The starting design was an 88-residue helical minibinder, modelled against a largely helical face of a GNAT family acetyltransferase from Azotobacter. All structures and binding effects here were computed, not measured.

Target sequence: MIRIERLGKDTPRSGFDCGDAALDDFISRYALQQQSRQLSRCYVALSREGRLAGFYTLSAASIAFEELPEDLGKRLPRYPLPAIRLGRFAVAREYQGQGLGRDMLAHALRRVVEAADIIGIAFVLVDAKHEHAARFYRRLGFVPLLERPLTLVLPLATLAQAL

Starting binder: METLYEFIERQLKENPGDYKKVADEALKFVKEHPKRKYSDKDLGLLAKTMKKAGMSPKEARSKLKEVLPNSEEDIGRFELILLLLYSR

In silico complex, binder last:
Amino acid sequence: MIRIERLGKDTPRSGFDCGDAALDDFISRYALQQQSRQLSRCYVALSREGRLAGFYTLSAASIAFEELPEDLGKRLPRYPLPAIRLGRFAVAREYQGQGLGRDMLAHALRRVVEAADIIGIAFVLVDAKHEHAARFYRRLGFVPLLERPLTLVLPLATLAQAL
Amino acid sequence: METLYEFIERQLKENPGDYKKVADEALKFVKEHPKRKYSDKDLGLLAKTMKKAGMSPKEARSKLKEVLPNSEEDIGRFELILLLLYSR
Repeated sequence: MIRIERLGKDTPRSGFDCGDAALDDFISRYALQQQSRQLSRCYVALSREGRLAGFYTLSAASIAFEELPEDLGKRLPRYPLPAIRLGRFAVAREYQGQGLGRDMLAHALRRVVEAADIIGIAFVLVDAKHEHAARFYRRLGFVPLLERPLTLVLPLATLAQAL
Repeated sequence: METLYEFIERQLKENPGDYKKVADEALKFVKEHPKRKYSDKDLGLLAKTMKKAGMSPKEARSKLKEVLPNSEEDIGRFELILLLLYSR
């Protein structure tokens, strides 16, 4: 059984391999430091044996109004819109193809709903590395930004209907 | 014209506590209106009704896909809603 929790000092982080060197380096070298500096919040997926199976980050963001597709910008003010970025998102190679990515996304989106109860957040942002990742998000209702097709958004209002 | 959301609310009032019956009637409604686009509100209440009826998320998705086989957009949003509903 995989559990998801906040990154801590004792979280095992060495040897993580998701197939992307930048993400592997991030969790091993930078994630704790960035969290201590309030630059992001990192959540880790741990196996029953305590192995690091995946991670994601959440951070504050904004969307320029002009980047929104017309339907999403209706009835919104024409200034930068508050958002949360689901920034880094990685699943270790040995855990890929087992549904962990979907479980991690659900966990992340629930954290976003909780944060939105405290501060104003209109959208969740995700950055897809490649078109394959973008298709995954599009299939779940995320919509690409104008002129940035690998950056996708989901309205908080959509998430509120689920709760 | 009655939305799926309104239909389900009416069915819940007419059949209090019988979530399985209401879910079955809602799926029949969807099957009878295959060209409609369903709102997040429609899909949210449907998912909640199916969960209260005791369906697993896999069963709920399968039943909706059975009556909406060609609506990838609605199935995708429904799947996201199911992920959130069952993620506790």

Binder helix 5 supplied most of the interface. Its L80 lay against target L109 and L154, I81 against target A162, and L84 against target L109, L159 and A162, with a backbone hydrogen bond to R110. Binder E79 and L83 both met target R102, the former through a salt bridge, and binder S87 hydrogen-bonded to target R110. From helix 3, binder D40, K41 and K48 reached the target's C-terminal end at T158, Q161 and L163. This design was the first incumbent, meaning the best so far and the parent of the next variant.

Trial 1. K48→G in the binder, compared with the incumbent, produced about equivalent predicted binding. The lysine had hydrogen-bonded to the backbone of target Q161 and L163, whereas glycine made no lasting contact. Binder D40 also let go of target T158, and binder E79 lost its salt bridge, while binder L80 and L83 picked up target A162 and L105, respectively. Either the polar links contributed little or the new packing offset their loss. The mutation was not kept.

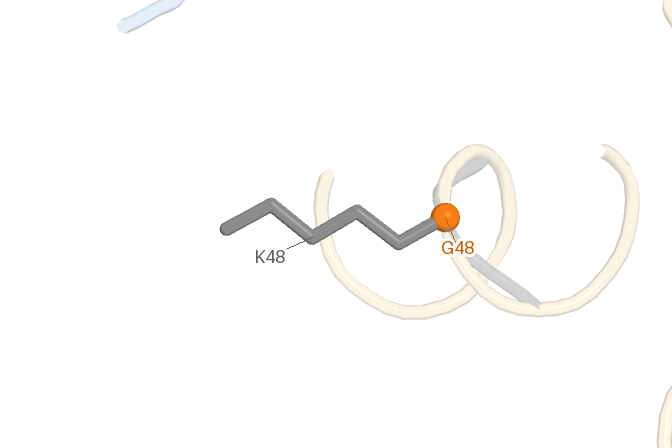
K48→G, with the old binder laid onto the new pose and no target residue near enough to draw; close-ups show old side chains in gray, new ones in orange and target residues in blue. Throughout, dashed lines are the polar contacts of just the one model drawn; the discussion ignores those that don't recur across predictions.

Trial 2. L80→P/L84→P pushed predicted binding sharply downward. Both leucines had rested on the hydrophobic patch around target L109, and the variant could not be placed reliably on the target. Proline lacks the backbone NH that a helix needs, so the pair probably distorted helix 5 as well as removing nonpolar surface. Their separate effects were unresolved.

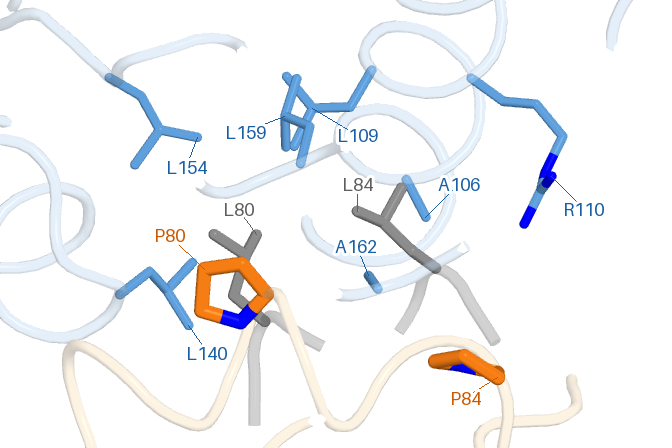
L80→P/L84→P laid onto the earlier design's pose, near target L109, R110, L154 and L159.

Trial 3. In the P57→E/E73→S variant, the modelled interaction with the target was strengthened. P57, in binder helix 4, had made no persistent contact, but the glutamate formed a salt bridge with target R102, which binder E79 gave up. Binder L83 also gained target L105. Position 73 stayed clear of the target before and after. Helix 4 may offer a better approach to the arginine, although neither mutation was tested alone. Both were carried forward in the new incumbent.

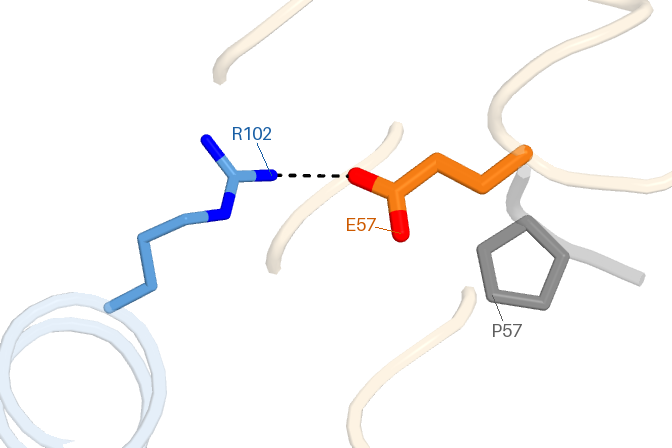
P57→E beside target R102.

Trial 4. With E79→N, the binder was predicted to hold the target more tightly. Having lost its salt bridge, this helix 5 glutamate only grazed target R139 and L140, and asparagine did the same, so the contacts did not explain the gain. One possibility is that an unpaired charge at the interface edge cost more to desolvate than a neutral amide. The variant became the incumbent.

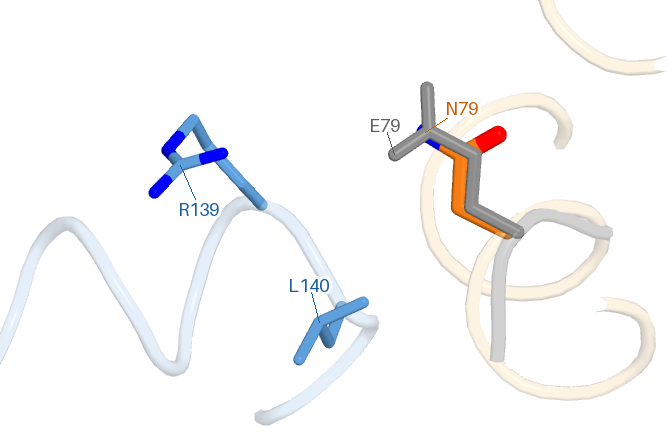
E79→N with target R139 and L140.

Trial 5. The effect of D40→F/R88→W on computed binding was negative. Binder D40 had hydrogen-bonded to the side chain and backbone of target T158; phenylalanine instead lay against target L154, T158 and A162. At the binder's C-terminus, tryptophan leaned on target R110, which the arginine had only brushed. Binder K48 lost its bond to target Q161, and binder R77 and L80 lost some packing. The aromatic surface apparently did not repay these losses, though neither mutation could be singled out. The incumbent stood.

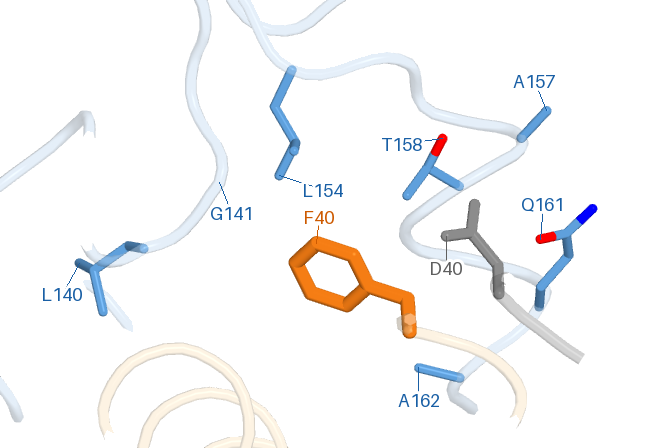
D40→F among target L154, T158, Q161 and A162.

Trial 6. The L80→V change greatly helped predicted binding. Leucine had reached target L109, L140, L154 and L159, while valine kept only L140 and L154. Nearby, binder I81 gained target T158, and binder L84 exchanged target A106 for R110. The shorter, still nonpolar side chain may have let helix 5 settle more comfortably, even though it touched less of the target itself. V80 was carried forward in the new incumbent.

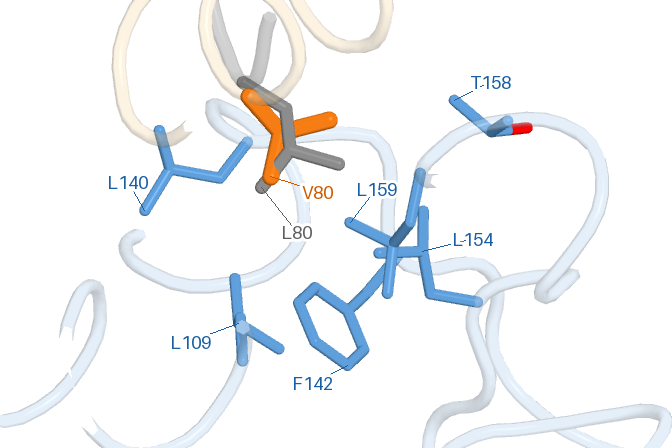
L80→V with target L109, L140, L154 and L159.

Trial 7. G76→L, set against the incumbent, produced much looser binding in the model. This helix 5 glycine had skimmed the target from R138 to G141, where a helix ends in a loop. Leucine pressed against target R139, and binder L83 gained target L140. Added contact thus came with a worse result, suggesting that a bulky side chain here obstructed the close approach of the helix. Glycine stayed.

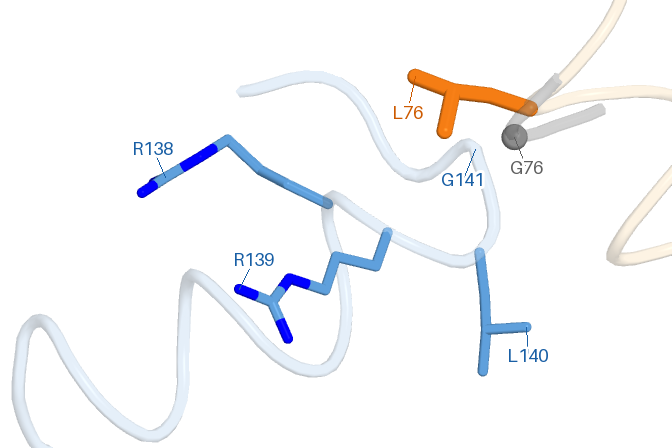
G76→L facing target R138, R139, L140 and G141.

Trial 8. L83→W drove predicted binding steeply downward. The binder leucine had fitted against R102, L105 and A106 on one target helix. Tryptophan kept R102 and L105 but traded A106 for target L140. Binder D40 gained a bond to the backbone of target T158, and binder L84 regained target A106, without rescuing the variant. The indole was probably too large to sit where leucine had, and it was not kept.

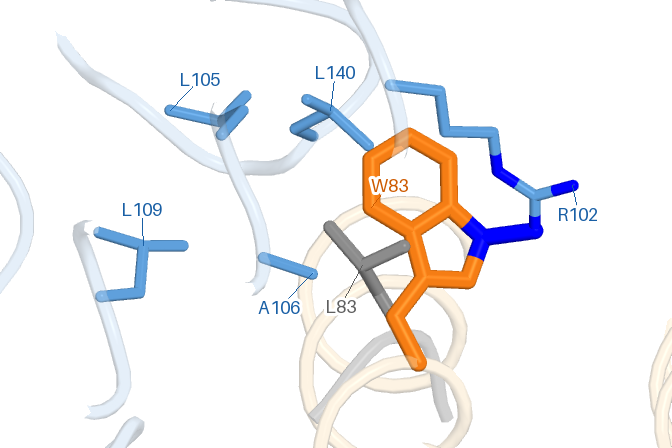
L83→W with target R102, L105, A106 and L140.

Trial 9. In the K41→T/L83→Q variant, the computed interaction was greatly weakened. Binder position 41 made only glancing contact with target Q161 as either residue. Q83 hydrogen-bonded to the backbone of target R102 and still met R102 and A106, but lost L105. A polar amide in a nonpolar site seemed the likelier cause, though the pairing left that unproven. Both mutations were dropped.

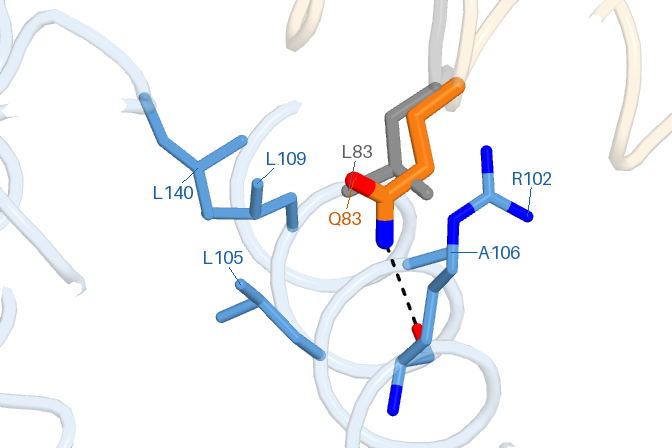
L83→Q with target R102, L105 and A106.

Trial 10. With L83→M/L85→V, the modelled binder appeared to bind less tightly. Methionine retained target R102, L105 and A106, and valine, also in helix 5, retained target A162. Binder L84 shifted from target R110 to A106. Such similar contacts explained little; methionine's flexibility or valine's lower helix propensity could each have carried a cost. The incumbent was unchanged.

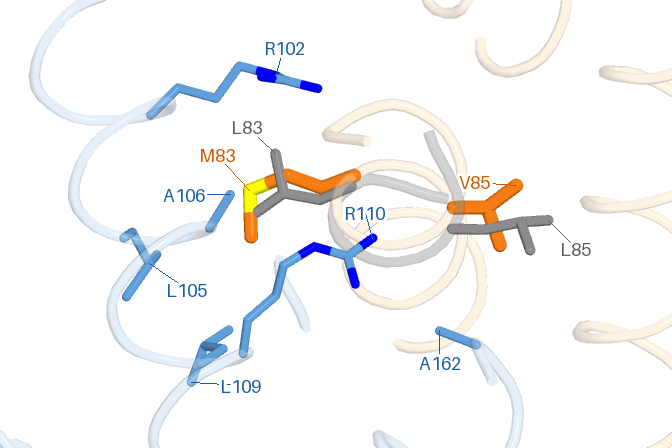
L83→M/L85→V with target R102, L105, A106 and A162.

Trial 11. The predicted effect of R77→L/R88→D on binding was negative. Binder R77 had rested on target T158, whereas leucine only skirted target G141, L154 and T158. Binder R88 had made a backbone hydrogen bond to target R110. Aspartate lost it and, despite its complementary charge, formed no salt bridge. Either loss could have outweighed the bond gained between binder D40 and the backbone of target T158. Both arginines stayed.

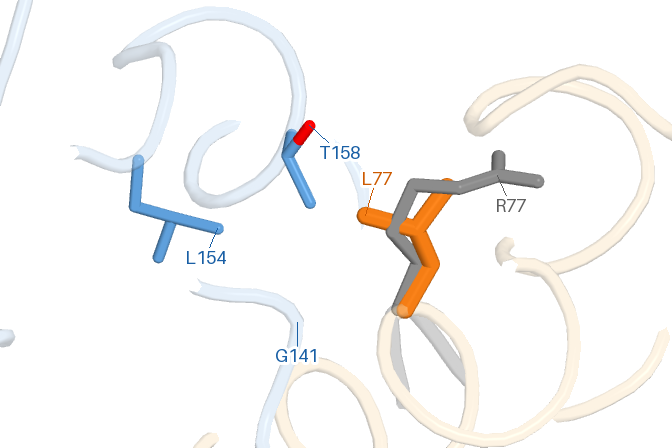
R77→L near target G141, L154 and T158.

Trial 12. The V80→T/L83→F change badly hurt computed binding. Threonine, close to valine in shape, kept target L154 but replaced packing against target L140 with a hydrogen bond to its backbone. Phenylalanine kept the leucine's partners and added target L140, while binder L84 lost its packing and S87 its hydrogen bond with target R110. A hydroxyl in the hydrophobic patch, a ring crowding the helix, or both may have been responsible. Neither was retained.

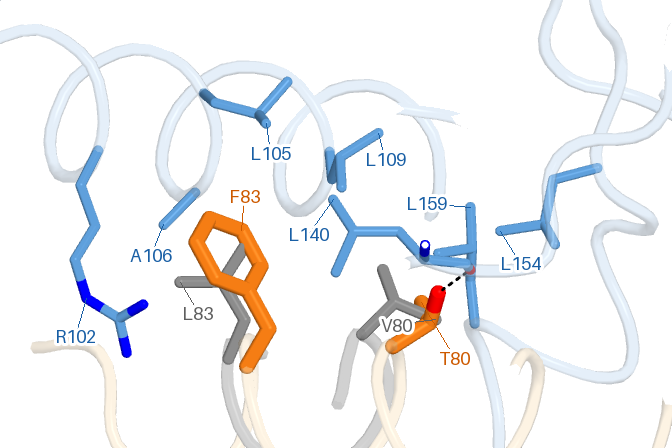
V80→T/L83→F with target R102, L105, A106, L140 and L154.

Trial 13. G44→R produced looser predicted binding than the incumbent. The helix 3 glycine had hardly reached target Q161. Arginine lay along that residue and hydrogen-bonded to the backbone of target A157 and T158. However, binder I81 lost target T158 and Q161, and binder K48 lost its bond to target L163. The long side chain seemed to displace established contacts in making its own, and it was set aside.

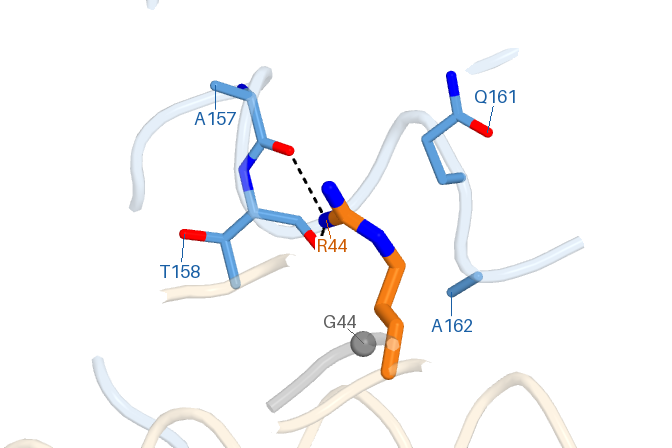
G44→R with target A157, T158, Q161 and A162.

Trial 14. E6→D/G76→S moved predicted binding essentially nowhere. Position 6, in binder helix 1, had no stable target contact as either acid. Where glycine had only skimmed the surface, S76 rested against target R139 and made a main-chain hydrogen bond with the backbone of target G141. Binder L83 also gained target L140. The small serine appeared to fit without net benefit, so the incumbent remained.

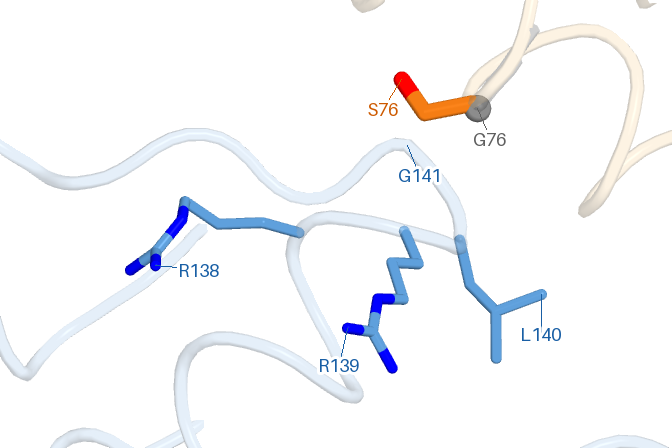
G76→S with target R139 and G141.

Trial 15. In the G76→S/L83→E variant, the modelled interaction was severely weakened. No dependable bound arrangement emerged, so there were no new contacts to inspect. Because S76 had been tolerated in trial 14, suspicion fell on E83. Although target R102 was close by, a carboxylate would probably be costly to bury against target L105 and A106, where the leucine had sat. The variant was discarded.

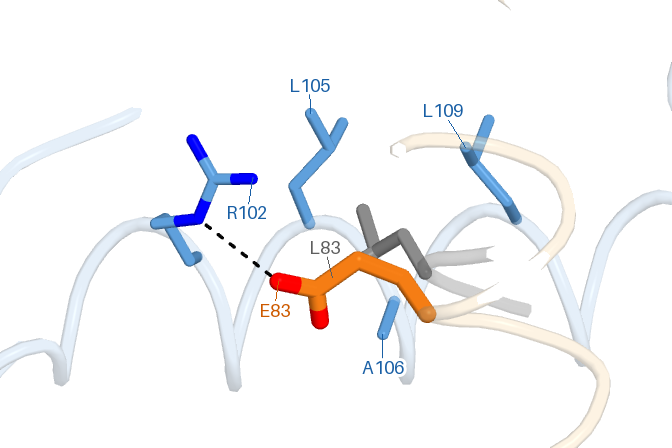
L83→E with target R102, L105, A106 and L109.

Trial 16. With G76→S alone, the binder was predicted to bind about as tightly as the incumbent. Serine again turned glycine's light touch into packing against target R139 and a backbone bond with target G141. This supported reading E6→D as harmless and L83→E as the source of the loss in trial 15. Position 76 seemed to have room for serine but not leucine. The incumbent kept its glycine.

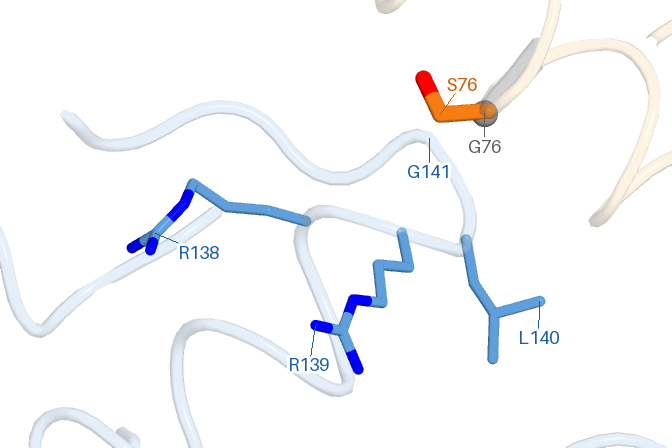
G76→S beside target R138, R139, L140 and G141.

Trial 17. The effect of I81→F on computed binding was strongly negative. In helix 5, phenylalanine met the same target residues as isoleucine: T158, Q161 and A162. Around it, binder K48 lost its bonds to the backbone of target Q161 and L163, and binder V80 lost target L140. The ring plausibly wedged the binder away from the target's C-terminal end. Isoleucine was retained.

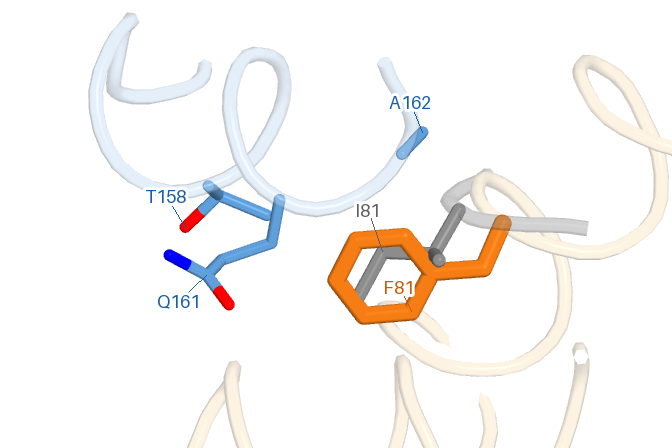
I81→F with target T158, Q161 and A162.

Trial 18. The V80→Y change severely hurt predicted binding. Valine had nestled against target L140 and L154, but the tyrosine variant had no trustworthy placement. Together with valine's advantage over leucine, this suggested a tight nonpolar site that could not take a large, hydroxyl-bearing ring. The incumbent stood.

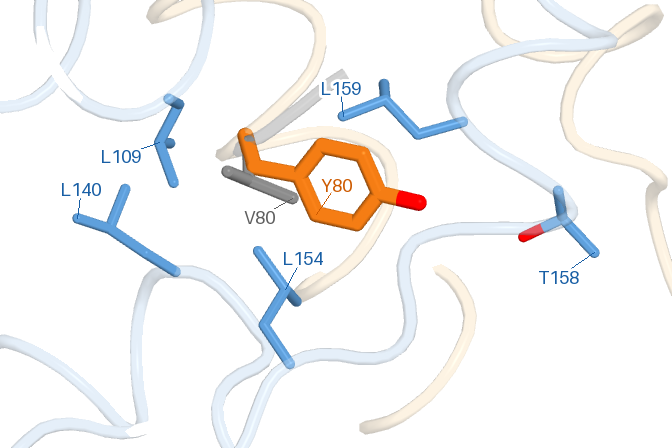
V80→Y with target L109, L140, L154 and L159.

The best design overall was the incumbent from trial 6, carrying P57→E/E73→S/E79→N/L80→V. Its predicted binding ranked far above that of the start, and its interface was modelled with confidence.

Final binder: METLYEFIERQLKENPGDYKKVADEALKFVKEHPKRKYSDKDLGLLAKTMKKAGMSEKEARSKLKEVLPNSESDIGRFNVILLLLYSR

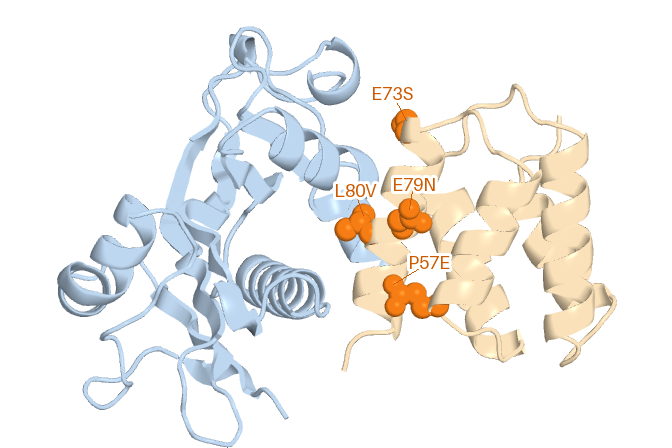
The whole final complex, with the target in pale blue, the binder in pale orange and the side chains that differ from the start as orange spheres.

Against this target, the predictions favored an unbroken helix 5 laying aliphatic side chains of modest size on the hydrophobic face. Binder position 80 did best with valine, against target L140 and L154. Position 81 preferred isoleucine to phenylalanine, against target T158, Q161 and A162. Position 83 favored leucine against target R102, L105 and A106, and every variant replacing it fared worse, though most carried a second mutation. Binder L84, against target L109, R110, L159 and A162, and binder L85, against target A162, completed this core but were never changed alone.

Around the core, the favored design had a neutral N79, a small residue at 76, and E57 paired with target R102. Its other polar links, whose individual value was not established, ran from binder K37 to target D71, from binder D40 to target T158, from binder K48 to the target's C-terminal backbone, and from binder S87 and R88 to target R110. The predictions argued against prolines in the core of helix 5, aromatic rings at 80, 81 or 83, polar or charged residues at 83, and bulk at 44 or 76. They favored a close fit over added contacts, which often accompanied unchanged or weaker predicted binding.